Designing a nanobody against a PB1 domain-containing protein

The target is a PB1 domain-containing protein from the fungus Umbelopsis, and the sequence used may be just one domain of it. The site spans several strands and a neighboring helical surface, mixing leucines with basic side chains.

Target: MLTTYLAKNGSKDVRLLLHSPQAEHWPALLGRLQRKFNDDSIHSLKYLDADGNYSIIADSEDLMVAVESITSSRAELLCWTMRYGESI

Starting nanobody: QVQLVESGGGLVQAGGSLRLSCAASRSTVIVLEIGWYRQAPGKQRELVADIDLRGRPEYADSVKGRFTIARDNAKNTAYLQMNSLKPEDTAVYYCNAFVFGDFPYELWGQGTQVTVSS

Modelled complex:
Amino acid sequence: MLTTYLAKNGSKDVRLLLHSPQAEHWPALLGRLQRKFNDDSIHSLKYLDADGNYSIIADSEDLMVAVESITSSRAELLCWTMRYGESI
Amino acid sequence: QVQLVESGGGLVQAGGSLRLSCAASRSTVIVLEIGWYRQAPGKQRELVADIDLRGRPEYADSVKGRFTIARDNAKNTAYLQMNSLKPEDTAVYYCNAFVFGDFPYELWGQGTQVTVSS
């Protein structure tokens, strides 16, 4: 199943496509975002969960929680990059 | 082992055109994203253009309207049409792919020199 991550970093957006996301894919996803934004200071993502609250992806377990929140009709997760020390 | 096979490049006058190609050497991986980064002497490597498996392109602001990226999923090949070339486009262009076998990972090509003379 292809999943689209629409990631925002300030005024810039990137799309990242990942096939059948699994927990161990988090380091590769993070590294790809750092590459596409040219920004090694990115260490986590935030997204809006099903309850309308911001949640964070900072590790592999967080990634799977986020993936489970994606509706089947969109297969897309809108997220924002975060750096060390940033709060939701 | 998956390899990226690059072709194209060369020397062209300002205002001219070139077309780059990049093919993944085997069909055992899914090519999630494929595109080009470029590096001029003394500068950092920068994204030029990238296209994902769903055909959605991304471009650096400096090339929008002049460069067009496309892919042929049957051949695992991407093409970069570079029009209205300027001397500041002079760089080594590296094919880059984000692929998925058992695990997602990145691949780089060997690079292709593009030189735009004034």
């Amino acid at each position: 199943m292809l999943t689209t991550y629409l990631a925002k970093n300030g005024s810039k957006d990137v799309r990242l496509l990942l096939h059948s996301p699994q927990a161990e894919h988090w380091p590769a996803l993070l590294g790809r975002l750092q590459r596409k934004f040219n920004d090694d200071s990115i260490h986590s993502l935030k997204y809006l969960d099903a309850d309308g609250n911001y949640s964070i992806i900072a590790d592999s377990e967080d990634l799977m929680v986020a993936v489970e929140s994606i509706t089947s009709s969109r297969a897309e997760l809108l997220c924002w990059t975060m750096r060390y020390g940033e709060s939701i | 082992q998956v390899q990226l096979v690059e072709s194209g490049g060369g020397l062209v006058q300002a205002g001219g055109s070139l077309r780059l190609s990049c093919a993944a050497s085997r069909s055992t991986v899914i090519v999630l994203e494929i595109g080009w980064y470029r590096q001029a002497p003394g500068k950092q490597r920068e994204l030029v253009a990238d296209i994902d498996l769903r055909g959605r392109p991304e471009y650096a602001d400096s090339v929008k309207g002049r460069f067009t990226i496309a892919r042929d999923n049957a051949k695992n090949t991407a093409y970069l049409q570079m029009n209205s070339l300027k001397p500041e486009d002079t760089a080594v262009y590296y094919c880059n792919a984000f692929v998925f076998g058992d695990f997602p990972y990145e691949l780089w090509g060997q690079g292709t020199q593009v030189t735009v003379s004034s």

Every structure and binding outcome here comes from computation, and none has been measured. Numbering runs sequentially along each chain, not by an antibody scheme, and all mutations are in the binder.

At the start, binder E33, D50, E58 and E106 form salt bridges within the target's basic patch of R32, R35 and K36. CDR3 lies against target H19, E24, H25 and A28. This design is our first running best.

Does L32K give the target a stronger predicted partner than the running best? Prediction: no, a far weaker one. In CDR1, leucine grazes target L2 and H19, while the lysine mutant finds no reliable placement. A positive charge probably sits poorly beside these leucine-rich strands.

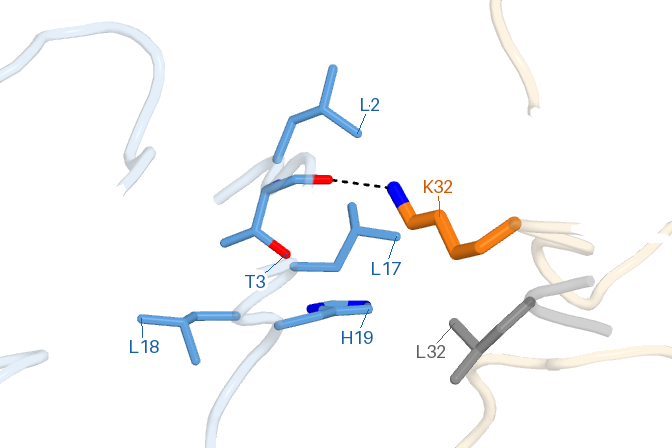
L32K near target L2, L17 and H19, with the old side chain gray, the new one orange and target residues blue. Each close-up shows one of several predicted models, with close polar atoms joined by dashes; the description keeps to bonds found in a majority of the models.

What is the expected effect of F98W on binding? Prediction: it enhances binding. In CDR3, tryptophan keeps phenylalanine's contacts with target A28 and R32, reaches L16, and hydrogen bonds to the L17 backbone. Its larger ring and NH donor seem suited to linking helix and strand. Binder L32 also settles against target L17. This mutant becomes the running best.

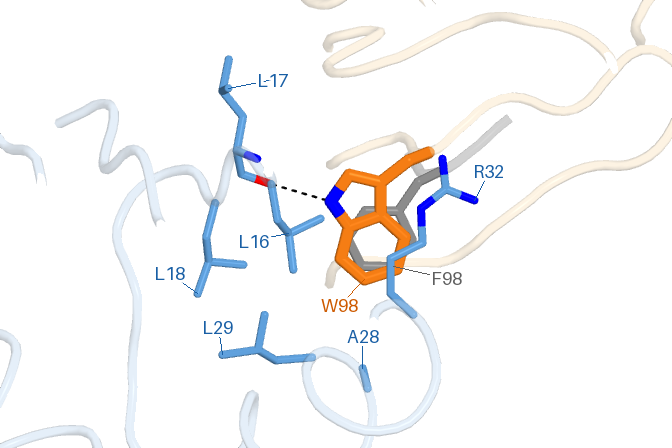
F98W among target L16, L17, A28 and R32.

What consequence do L32I and E33Y have for predicted binding? Prediction: it becomes much weaker, with no dependable pose. Binder L32 rests on target L17, while E33 bonds to the L17 backbone and pairs with target R32 and K36. Tyrosine gives up that charge pairing, a plausible cause, though the isoleucine may contribute.

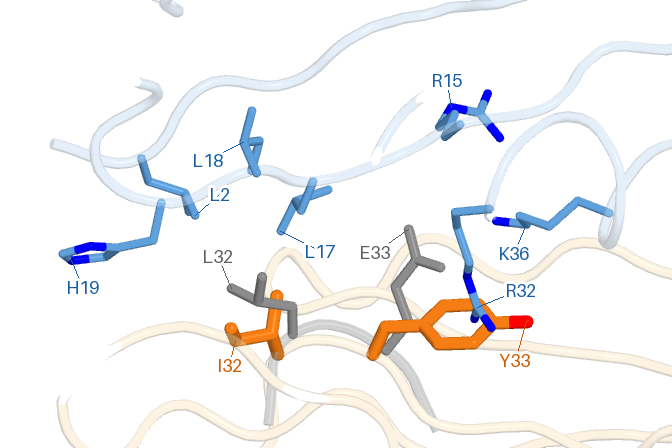
L32I and E33Y overlaid on the earlier pose, near target L17, R32 and K36.

With E33M and E58W, which way does predicted binding move? Prediction: sharply downward, and the complex is left uncertain. Like E33, CDR2's E58 pairs with target K36, and it also touches V14 and bonds to the R15 backbone. Replacing both acids with hydrophobic groups probably leaves the basic patch short of partners.

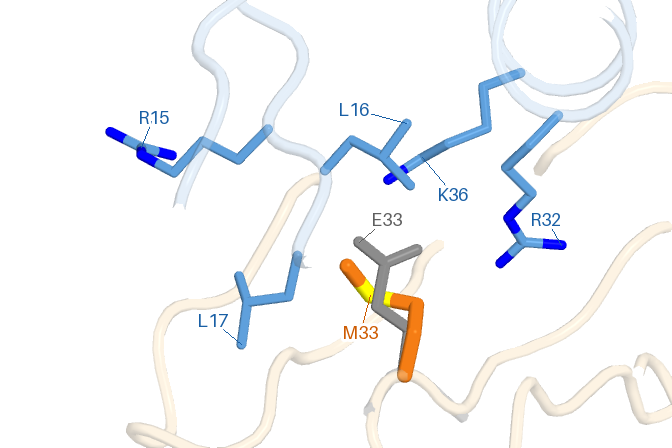
E33M overlaid on the earlier pose, near target L17, R32 and K36.

Do D52F and D102L improve predicted binding? Prediction: no, they are a large regression. Binder D52 in CDR2 lies against target L17, and D102 in CDR3 brushes target H25. Phenylalanine might seem a natural neighbor for leucine, yet no convincing complex emerges. Crowding is possible, but the contacts do not settle it.

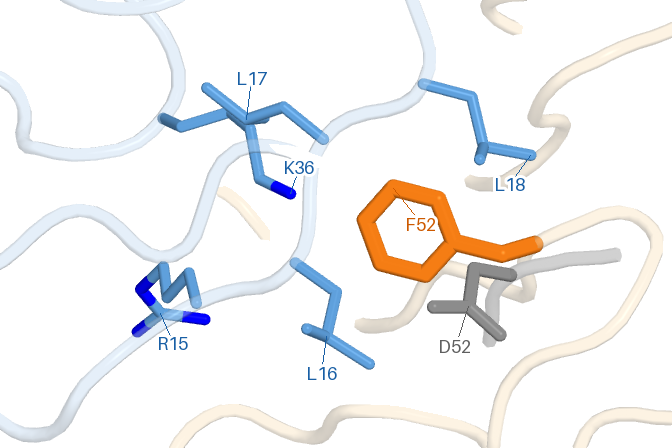
D52F near target R15, L17 and K36.

Do L32Y and D102L make a stronger predicted partner for the target? Prediction: no, a weaker one. Tyrosine extends beyond target L17 to L2, L18 and H19, hydrogen bonding with H19, and the backbone of binder L102 bonds to target H25. However, binder E33 loses its bond to the target L17 backbone, and binder R56 its salt bridge to target E76. Local gains may come at a cost elsewhere.

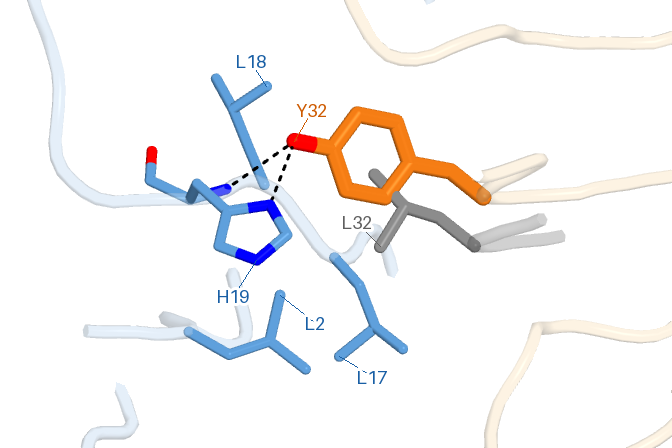
L32Y beside target L2, L17, L18 and H19.

What should we expect D50H to do to binding? Prediction: diminish it greatly. This CDR2 aspartate forms a salt bridge with target K36, and the histidine mutant cannot be placed with confidence. Histidine is bulkier and mostly neutral, so this lone mutation suggests that a small acid matters here.

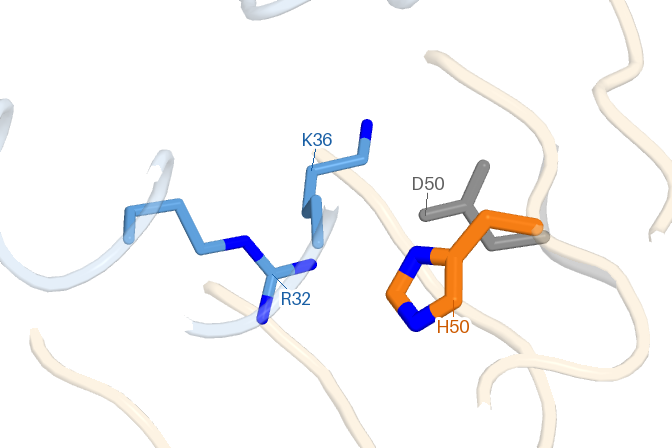
D50H overlaid on the earlier pose, near target R32 and K36.

What follows for predicted binding from I30N and E33Y? Prediction: it becomes far weaker, with no settled pose. Asparagine replaces a hydrophobic CDR1 contact with target H19, and tyrosine again removes the acid facing target R32 and K36. E33Y is the recurring suspect, though it is never tested alone.

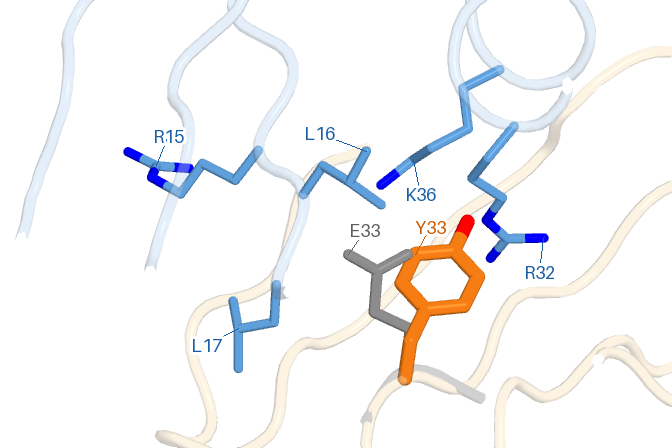
E33Y overlaid on the earlier pose, near target R15, L17, R32 and K36.

In which direction do W98E and F103W shift predicted binding? Prediction: steeply downward, without a trustworthy complex. Glutamate could in principle pair with target R32, but it lacks the ring that covers L16 and A28 and the donor for the L17 backbone. Tryptophan may also be too large where binder F103 meets target E24, H25 and A28.

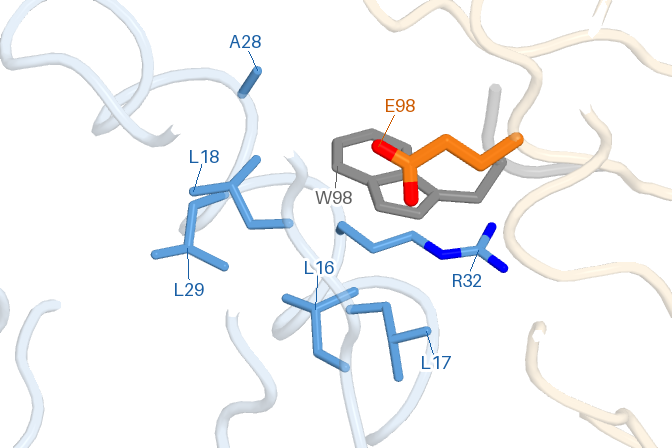
W98E overlaid on the earlier pose, among target L16, L17, A28 and R32.

Are W98F and F103S an improvement in predicted binding? Prediction: no, a regression. Phenylalanine still touches target L16, A28 and R32 but cannot hydrogen bond to L17. Serine only skims target H25, where binder F103 spans E24, H25 and A28. Either loss could explain the decline.

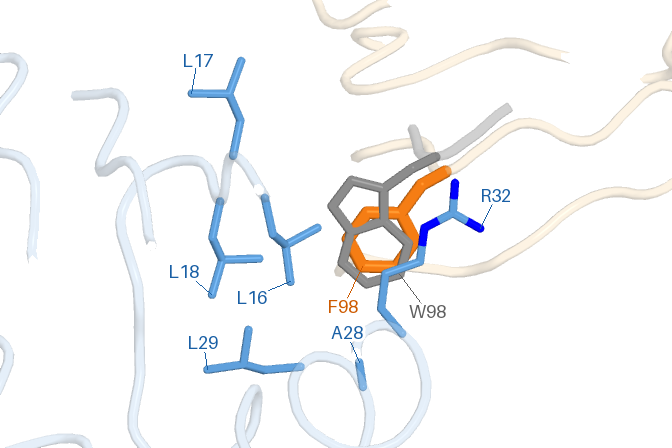
W98F among target L16, L17, A28 and R32.

Does the target get a stronger predicted partner from R54L and N96D? Prediction: yes, a stronger partner. In CDR2, an arginine loosely touching target L2, T4, R74 and E76 becomes a leucine nestled against L2. In CDR3, asparagine's hydrogen bond to target R32 becomes aspartate's salt bridge. Binder R56 loses its pairing with target E76. Both mutations suit their surroundings, so neither takes sole credit, and both enter the running best.

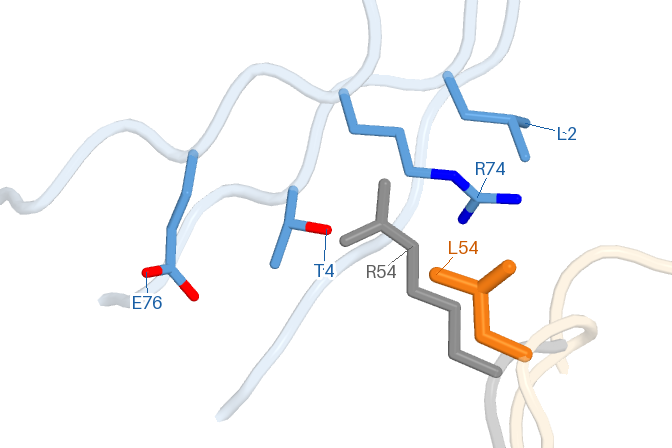
R54L near target L2, T4, R74 and E76.

How are E33Q and F103V expected to affect binding? Prediction: they diminish it greatly. Glutamine gives up the salt bridges to target R32 and K36 and bonds to the backbone of R15 instead of L17. Valine retains only target H25 from phenylalanine's contacts. Binder I30, Y37 and F100 also lose contacts, suggesting a wider loosening.

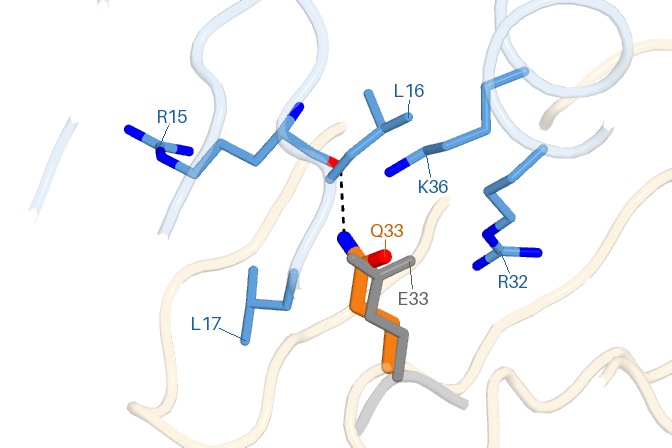
E33Q near target R15, L17, R32 and K36.

What consequence do E33W and F100S have for modelled binding? Prediction: it becomes much weaker, and the pose is unresolved. Tryptophan puts a bulky ring where glutamate meets target L17, R32 and K36, while serine removes a CDR3 ring lying against target H19 and H25. This mutant alone cannot tell us which matters more.

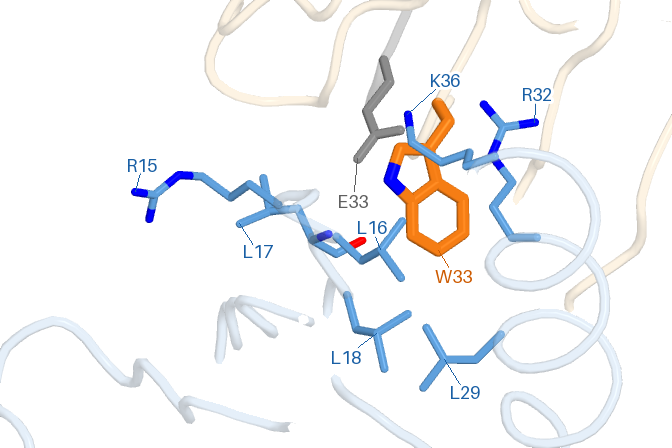
E33W near target L17, R32 and K36.

Which way does predicted binding go with E33Q and F100S? Prediction: upward, it improves. Glutamine trades the salt bridges for hydrogen bonds to target R32 and the R15 backbone, and leans on L17. Serine only grazes target H19, and binder W98 loses touch with target L16, so the contacts do not fully explain the gain.

This mutant differs from the previous one only at binder position 33, so glutamine clearly outperforms tryptophan, and a charge there is not essential. The earlier decline with E33Q may reflect F103V, or the retained F100. E33Q and F100S both join the running best.

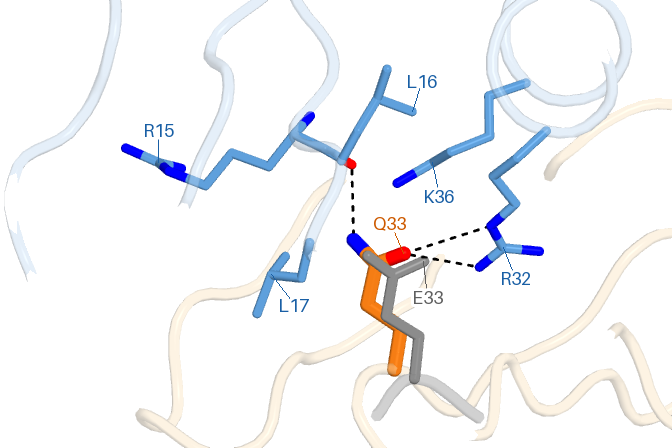
E33Q beside target R15, L16, L17 and R32.

Do D52W and W98F represent an improvement in predicted binding? Prediction: no, a severe regression, with no credible placement. Another large ring replaces the aspartate beside target L17, while phenylalanine removes the donor for that residue's backbone. Both may disturb the fit along the same strand.

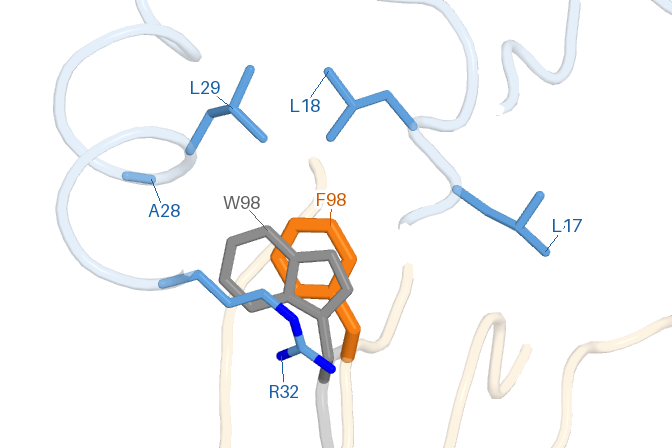
W98F near target L17, A28 and R32.

Do I30V and L32D yield a stronger predicted partner than the running best? Prediction: no, a far weaker one. The shorter valine loses hold of target H19, and aspartate leaves L17 and L18, merely brushing L2. Binder L53 and P104 also lose contact with target L2 and L18, respectively. Like lysine earlier, a charge at binder position 32 seems ill-suited to these leucines.

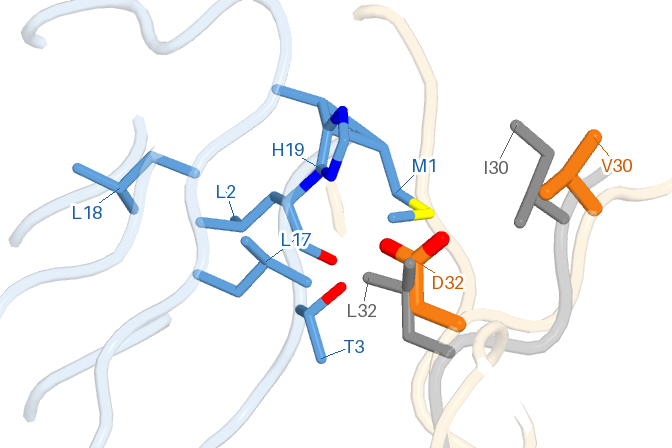
I30V and L32D near target L2, L17, L18 and H19.

What effect on binding is expected from D50Y and E58D? Prediction: a large loss, with the complex left in doubt. Tyrosine removes the acid pairing with target R32 and K36. Aspartate keeps the charge of binder E58 but may be too short to reach both target K36 and the R15 backbone.

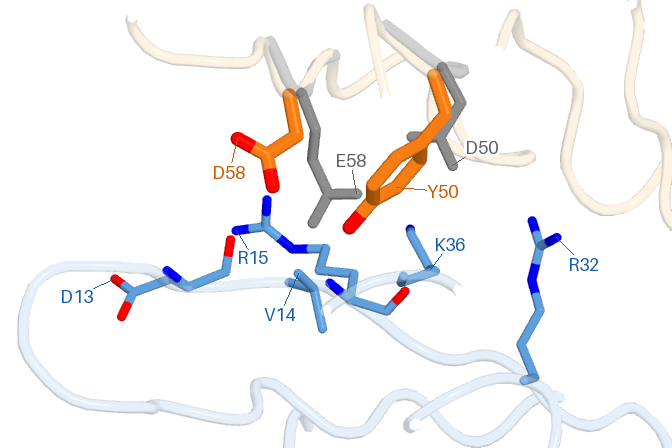
D50Y and E58D overlaid on the earlier pose, near target V14, R15, R32 and K36.

What do I30V and D50S mean for predicted binding? Prediction: it becomes far weaker, with no reliable pose. Valine shortens the side chain touching target H19, and serine cannot form salt bridges with target R32 and K36. Small and large replacements for binder D50 fare alike, pointing toward its charge, although I30V may share the blame.

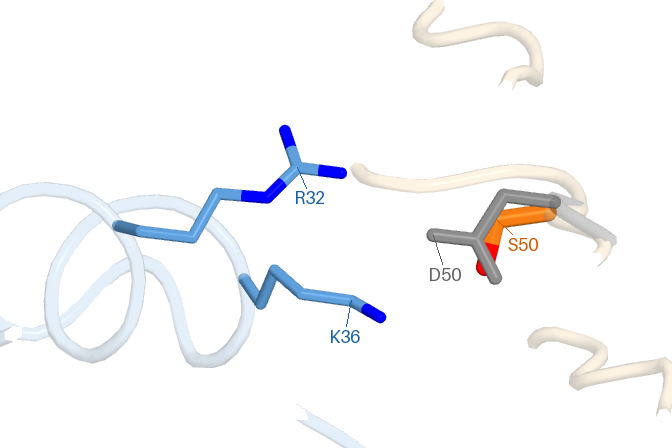
D50S overlaid on the earlier pose, near target R32 and K36.

In which direction does predicted binding change with D52E and R56S? Prediction: far downward, with no well-defined complex. Glutamate lengthens the side chain beside target L17. Serine relieves a like-charge encounter with target R15, but gives up arginine's close contact there and its hydrogen bond to target T4. Those interactions may outweigh the repulsion, or the longer acid may fit poorly.

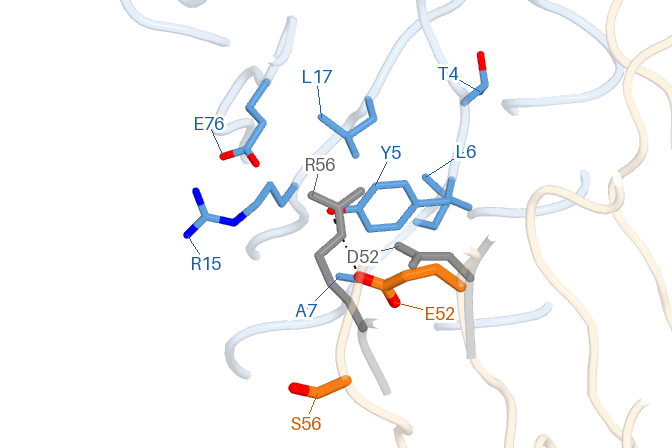
D52E and R56S near target T4, R15 and L17.

The best design overall carries E33Q, R54L, N96D, F98W and F100S. It is predicted to bind far better than the starting nanobody, with a confidently modelled interface.

Final nanobody: QVQLVESGGGLVQAGGSLRLSCAASRSTVIVLQIGWYRQAPGKQRELVADIDLLGRPEYADSVKGRFTIARDNAKNTAYLQMNSLKPEDTAVYYCDAWVSGDFPYELWGQGTQVTVSS

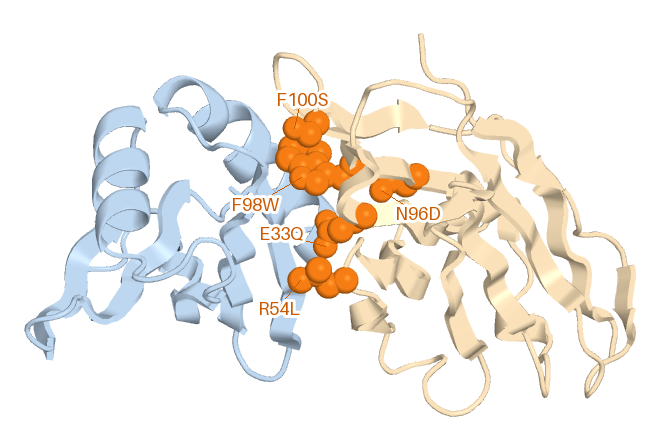
The whole final complex, with the target pale blue, the binder pale orange and side chains that differ from the start as orange spheres.

What, then, does this target want? The predictions favor acids facing its basic patch: binder D50, E58, D96 and E106 around target R32, R35 and K36, with framework Y37 and W108 resting against R35. They favor hydrogen bonds to the target's strand backbone, from binder W98 to L17 and from binder Q33 and E58 to R15. They also favor aliphatic side chains, binder I30, L32, L53 and L54, over target L2, L17, L18 and H19, and the ring of binder F103 beside target E24.

The predictions argue against a charge at binder position 32, hydrophobic bulk at 33, anything larger at 52, losing the acid at 50, and shrinking 30, 98 or 103. Most of these warnings come from paired mutations and remain tentative. The clearest single-mutation lessons are to keep D50, avoid lysine at 32, and choose tryptophan over phenylalanine at 98.